Mutations in a minibinder against a ParB/Sulfiredoxin domain-containing protein

The starting design was a helical minibinder of 89 residues, modelled with its first and third helices lying against a ParB/Sulfiredoxin domain-containing protein from Pseudomonadaceae. Every structure and outcome here was computed, with nothing measured in a laboratory.

The target: MTHATAIQTNKLIGNRRRPAPPSQAKVAAMVDSIRTLGRIVEPLVVRPVAGGLYEIVQGETRWMAAKQLNIEIIPVQVIPFDDHESSIVSVIGNLNREAIQPSEVVTWLESAVSEFGVNAAEIVMEMLPALREIAASHPEQKDRINAILLSCGVEQDEGNTDEA

The starting binder: SKEYLEKVAKNEILIKMIALGLFLDSIARFERENPDAEEKKKDIEEAKKELKELHKEVREGYLNPEEFSANNFVIKLLKIIRLHRRIMQ

Folding the sequences together gives this model.
Amino acid sequence: MTHATAIQTNKLIGNRRRPAPPSQAKVAAMVDSIRTLGRIVEPLVVRPVAGGLYEIVQGETRWMAAKQLNIEIIPVQVIPFDDHESSIVSVIGNLNREAIQPSEVVTWLESAVSEFGVNAAEIVMEMLPALREIAASHPEQKDRINAILLSCGVEQDEGNTDEA
Amino acid sequence: SKEYLEKVAKNEILIKMIALGLFLDSIARFERENPDAEEKKKDIEEAKKELKELHKEVREGYLNPEEFSANNFVIKLLKIIRLHRRIMQ
Repeated sequence: MTHATAIQTNKLIGNRRRPAPPSQAKVAAMVDSIRTLGRIVEPLVVRPVAGGLYEIVQGETRWMAAKQLNIEIIPVQVIPFDDHESSIVSVIGNLNREAIQPSEVVTWLESAVSEFGVNAAEIVMEMLPALREIAASHPEQKDRINAILLSCGVEQDEGNTDEA
Repeated sequence: SKEYLEKVAKNEILIKMIALGLFLDSIARFERENPDAEEKKKDIEEAKKELKELHKEVREGYLNPEEFSANNFVIKLLKIIRLHRRIMQ
């Protein structure tokens, strides 16, 4: 049972949990697609928030393209996600848009450890080489990565074992 | 290895499949730790079914991207999140 409705484009707001907006290249490609097809074909997924507004859960690129094209009415599917549901779904659901940044990988693992506890330890172990590479290439993520490893009982057995 | 970072960071399907696996593992742990929770049995069976179906859809969507719907994934993932919470409470 799928119900799409039309909502004014200026009633939508972006997802606060999204670490970065869609790239300009992706928005430009969406603008071209909408011009070719003559309308936005797939409805956005949005949730109600305060003030009669709707927060985007899926489709921020379509929204930004609609704004560039001055489209006043946009097709949406309204689903009442709560804040926690929206956060989880937005992180996992938006992973198929662009290359994932190292900070987003770390954020996802922090969320997984927080949500799944011991059950996340095996996944953290599988990703250990990637986490060490991120820590080396992005030193600002090092403390976060070390905290993840510590929470899963992973001892630093390689890195700086030659120091005191 | 060094390629592993690129595989994880660029392979959106792997991350989605790992996320679904975490829900399944969490439910399996709940079952092991709460064998007497008969009132949760229906939700557990439904959650496992939904997880297996969505995991298959994600894998098939990698092979046939034009048949994969991001909207559908988000909506089905919401259902799984709600079942999981009901089980854990």

The binder's first helix covered a hydrophobic surface that included target Leu95, Trp108 and Phe116. Its third helix rested on target Ile88, Val89 and Ile92, with polar contacts at either end: binder Asn71 hydrogen-bonded to target Glu42, while binder Arg82 and Arg85 paired with target Glu85.

The first candidate, Leu22→Lys in the binder's first helix, ranked better and became the current lead. The leucine had touched target Phe116 and Ile123, whereas the lysine formed a salt bridge with target Glu104. The pose also shifted, pairing binder Glu12 with target Lys26, so the gain may have reflected the whole rearrangement.

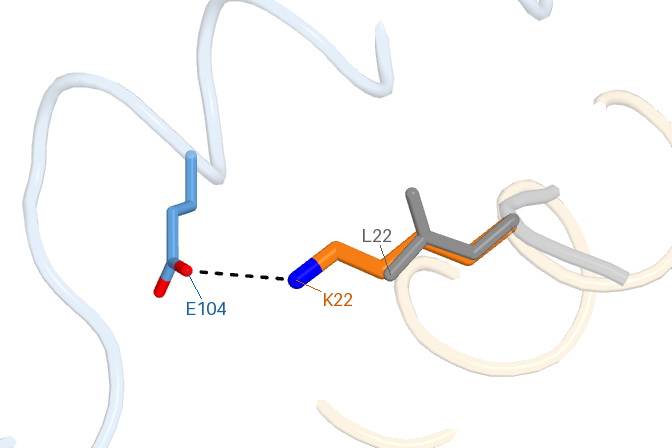
Leu22→Lys is shown near target Glu104, with the old side chain gray, the new one orange and the target residue blue. Here and below, any dashes link polar atoms that lie close in one sampled model; the description keeps to bonds found in a majority of the models.

Asn71→Tyr, in the third helix, was predicted to weaken binding. The asparagine had hydrogen-bonded to target Glu42 and the backbone of target Pro43. Tyrosine traded those bonds for one to target Gln77, and binder Ile75 lost touch with target Ile79, suggesting that the ring fitted this polar site poorly.

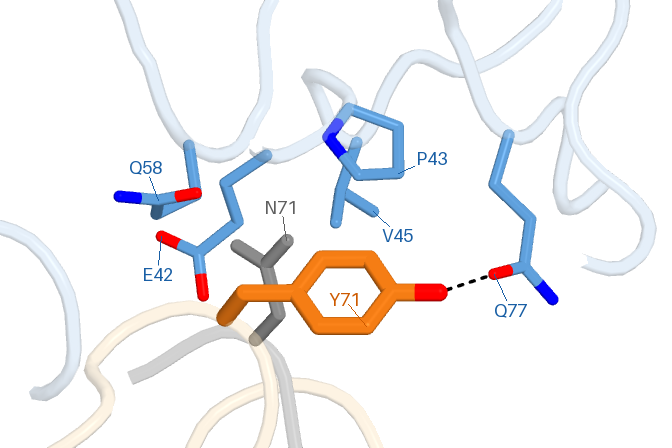
Asn71→Tyr is shown with target Glu42, Pro43, Val45 and Gln77.

Met17→Phe, in the first helix, left the ranking about the same and was not kept. Both side chains lay against target Met127, but the ring exchanged contact with target Trp108 for Glu126, apparently an even trade.

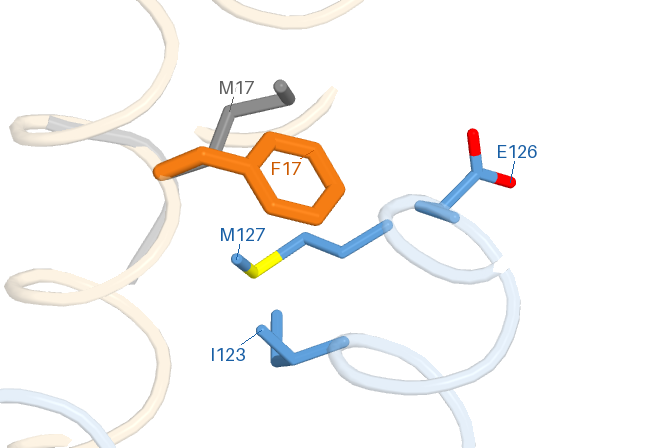
Met17→Phe appears beside target Ile123, Glu126 and Met127.

With Asn71→Ile, the design ranked far worse. No reliable placement of the binder emerged, so there were no new contacts to inspect. An isoleucine side chain cannot form the hydrogen bonds that asparagine offers, which may explain the result.

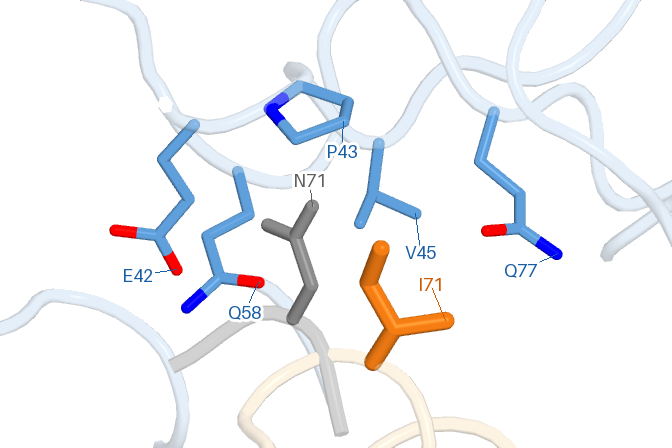
Asn71→Ile is drawn with target Glu42, Pro43 and Val45.

Leu77→Pro was predicted to weaken binding greatly. The leucine had rested on target Val89 and Ile92, and the mutant's position on the target was uncertain. Proline lacks a backbone amide hydrogen, so it may have distorted the third helix as well as removing hydrophobic bulk.

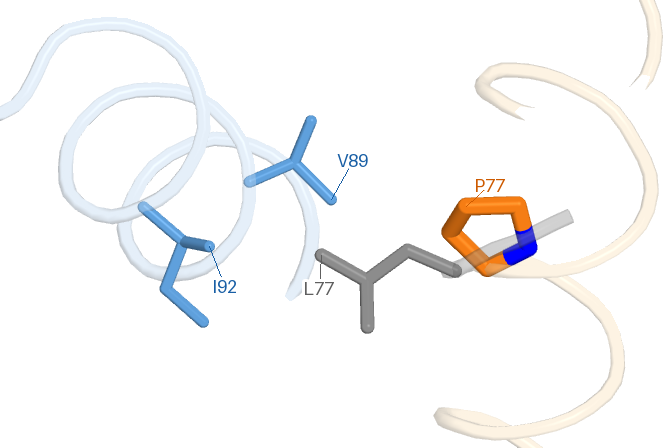
Leu77→Pro is overlaid on the earlier pose beside target Val89 and Ile92.

In the second helix, Arg59→Val made little difference to the ranking, and the current lead stood. Contact moved from target Ile123 to Glu126 and Met127, suggesting that this position did not need a long, charged side chain.

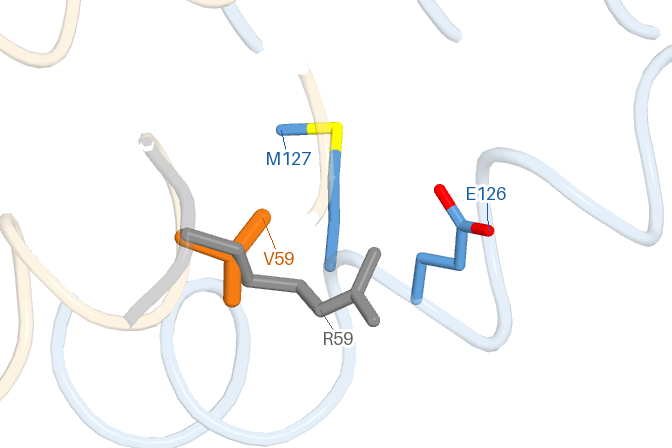
Arg59→Val is shown with target Glu126 and Met127.

The paired mutations Ile18→Ala/Ile75→Phe ranked worse. In the first helix, Ile18 had nestled against target Val105 and Trp108, while alanine only grazed that surface. In the third, Phe75 kept the contact with target Ile79 and reached Val45 and Gln77 too, but binder Asn71 lost its hydrogen bond to target Glu42. Either mutation, or both, could have been responsible.

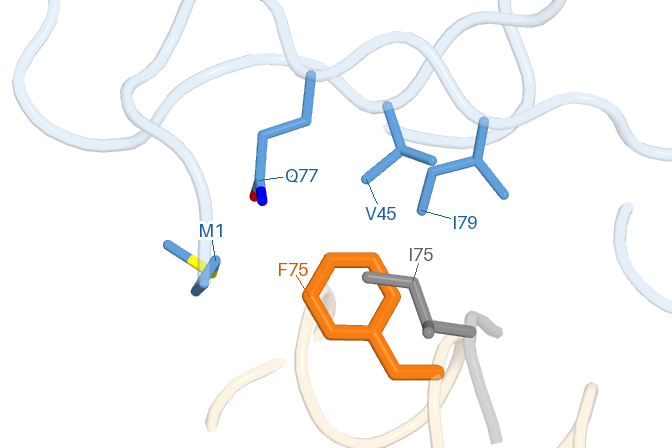
Ile75→Phe appears with target Val45, Gln77 and Ile79.

His55→Arg/Leu78→Arg was predicted to strengthen binding, and both mutations joined Lys22 in the current lead. In the second helix, His55 had touched target Trp108, whereas arginine formed salt bridges with target Glu122 and Glu126. In the third, Arg78 retained leucine's contacts with target Phe81 and Glu85, adding a salt bridge to that glutamate, contact with target Ile79 and a hydrogen bond to the backbone of target Pro80. Positive charge plausibly suited both acidic patches, though neither mutation was tested alone.

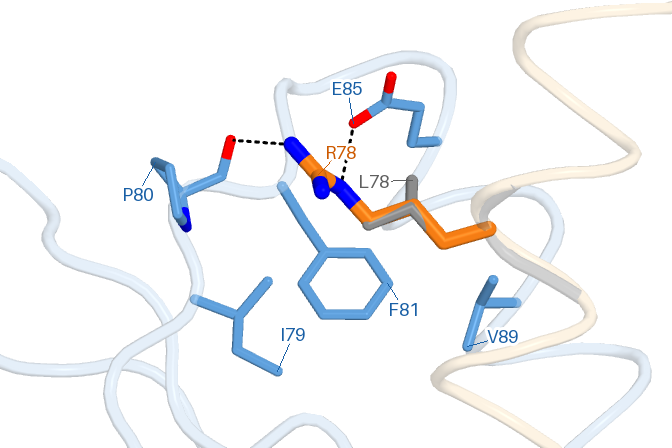
Leu78→Arg is drawn among target Ile79, Pro80, Phe81 and Glu85.

Tyr62→Phe, in the second helix, ranked about level with the current lead and was set aside. Tyrosine had touched target Ala130 and hydrogen-bonded to target Glu133. Without the hydroxyl, the ring lay on target Ile123 and Glu126 in a shifted pose. Binder Lys10 lost a salt bridge to target Glu133 while binder Lys22 regained one to target Glu104, perhaps balancing the account.

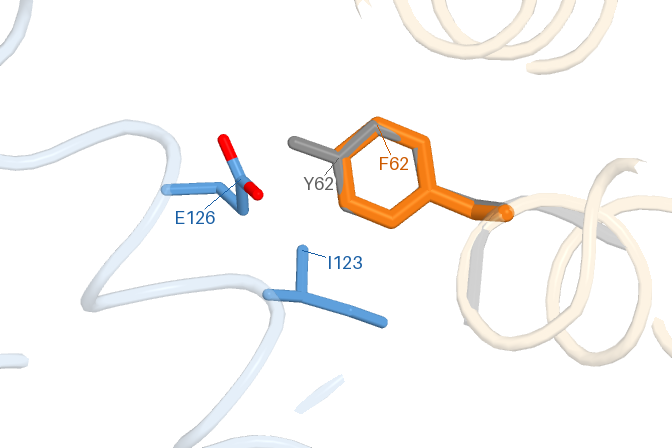
Tyr62→Phe is shown beside target Ile123 and Glu126.

Arg82→Ser, in the third helix, left predicted binding essentially unchanged and was not adopted. Serine gave up the salt bridge to target Glu85 and scarcely reached that residue. Binder Arg78 still paired with the same glutamate, which may have made Arg82 dispensable.

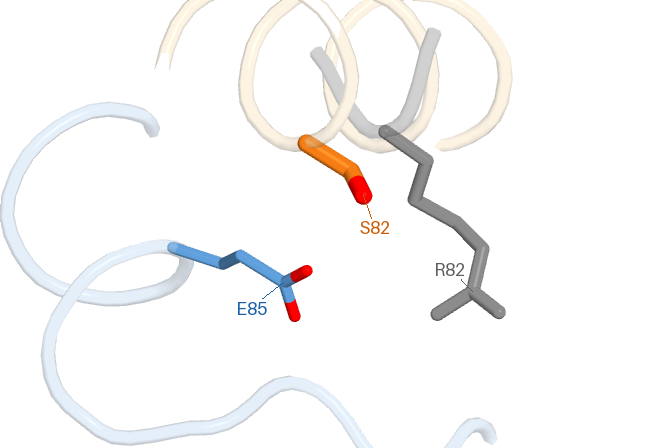
Arg82→Ser appears next to target Glu85.

Asn71→Tyr, now tried on the lead carrying Arg55 and Arg78, ranked worse. Here the asparagine had hydrogen-bonded to target Arg62 as well as Glu42 and the Pro43 backbone. Tyrosine made none of these bonds and leaned on target Gln77 and Ile79, while binder Ala70 and Val74 came away from target Gln58. Again, added bulk seemed a poor substitute for the polar network.

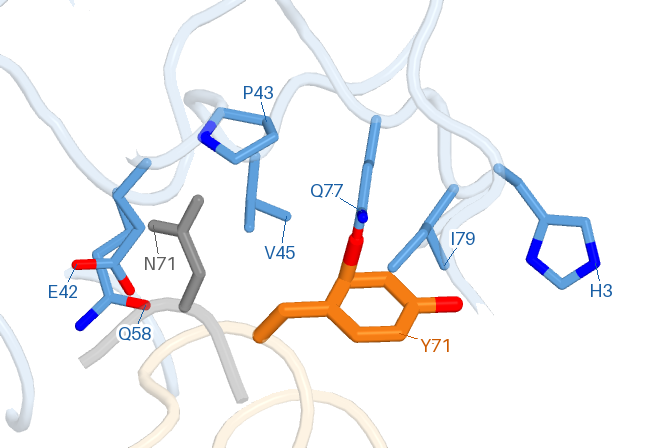
Asn71→Tyr is drawn with target Glu42, Gln58, Gln77 and Ile79.

For Ile81→Pro, the ranking hardly moved, and the current lead stayed. Proline touched target Glu85 and Ile88 just as isoleucine had. This position lay nearer the end of the third helix than position 77, which might explain why proline was tolerated here.

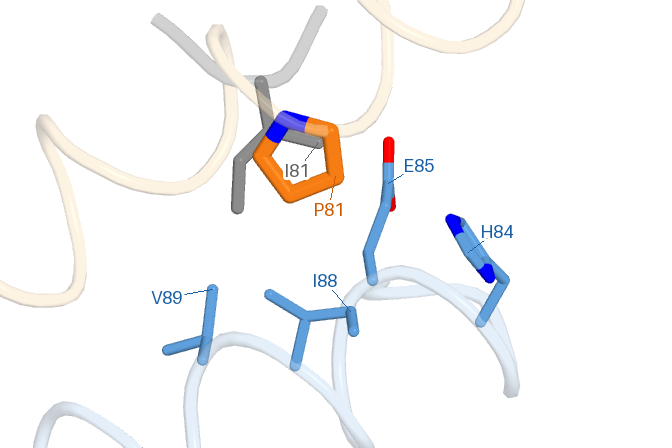
Ile81→Pro is shown among target His84, Glu85, Ile88 and Val89.

Asn71→Thr/Arg78→Leu ranked about the same and was not carried forward. Threonine, small and polar like asparagine, preserved hydrogen bonds to target Glu42 and the Pro43 backbone. Leucine lost arginine's polar bonds but still lay against target Phe81 and Glu85. The salt bridge from position 78 therefore seemed inessential, although opposing effects of the two mutations could have cancelled.

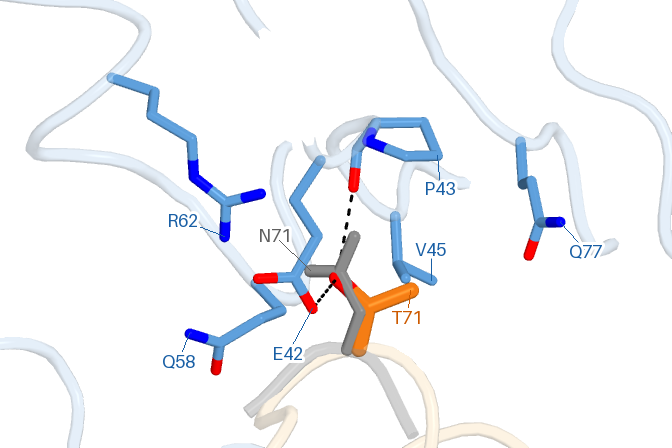
Asn71→Thr appears with target Glu42, Pro43, Val45 and Arg62.

Arg78→Met was predicted to weaken binding sharply. Methionine stayed against target Ile79 and Phe81 but lost the bond to the Pro80 backbone and all contact with target Glu85. Lost charge alone was an unlikely explanation, since leucine had been tolerated in the preceding pair. Both leucine and arginine touched Glu85, which may have mattered, but the contacts did not explain so large a drop.

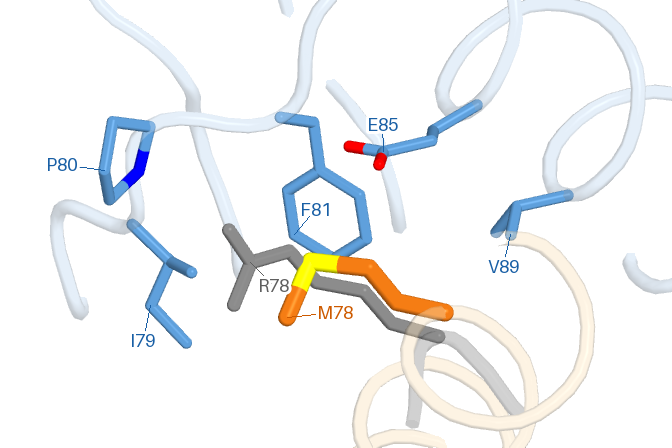
Arg78→Met is drawn with target Ile79, Pro80, Phe81 and Glu85.

Asp25→Leu, in the first helix, ranked far better and became the current lead. Aspartate had touched only target Phe116, whereas leucine settled against target Ala112, Phe116 and Ile123. Nearby, binder Ala28 reached target Phe116, and binder Arg32 formed a salt bridge with target Glu115. Burying a carboxylate is costly, so a nonpolar side chain probably suited this hydrophobic patch much better.

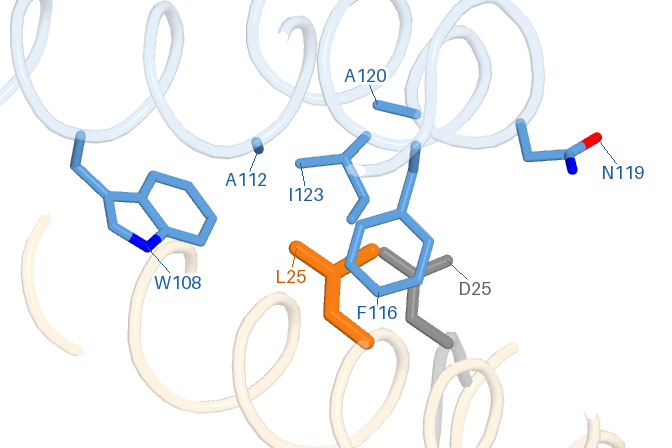
Asp25→Leu is shown among target Trp108, Ala112, Phe116 and Ile123.

The best design overall carried Leu22→Lys/Asp25→Leu/His55→Arg/Leu78→Arg. It ranked far better than the start, and its interface was predicted with confidence.

Its sequence: SKEYLEKVAKNEILIKMIALGKFLLSIARFERENPDAEEKKKDIEEAKKELKELRKEVREGYLNPEEFSANNFVIKLRKIIRLHRRIMQ

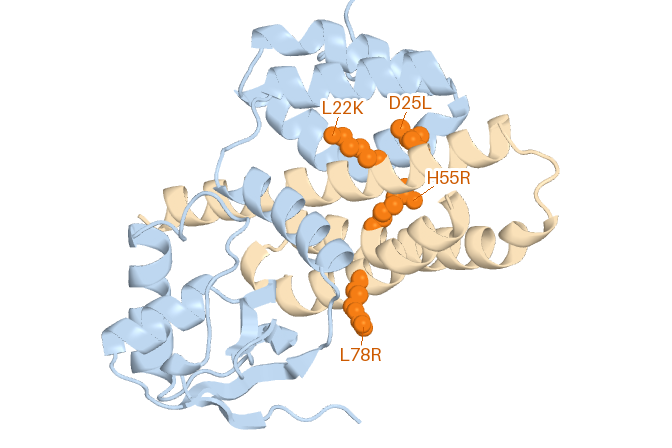
The whole final complex is shown with the target pale blue, the binder pale orange and side chains that differ from the start as orange spheres.

So what did this target want from a binder? The predictions favored nonpolar side chains over its hydrophobic surfaces, most clearly binder Leu25 against target Ala112, Phe116 and Ile123. Binder Ile18 on target Trp108 and binder Leu77 on target Ile92 fitted that pattern, though their tests were less clean. Lysine was preferred to leucine at binder position 22, even if it ended up against target Trp108 without its earlier salt bridge.

Around those surfaces, the predictions favored a small hydrogen-bonding residue at binder position 71, facing target Glu42 and Pro43, and arginines at binder positions 55 and 78, taken together, facing target Glu122 and Glu85. Binder positions 17, 59, 62, 81 and 82 each tolerated the one substitution tried. The choices to avoid in the binder, by these predictions, were aspartate at 25, a bulky or nonpolar residue at 71, proline at 77 and methionine at 78.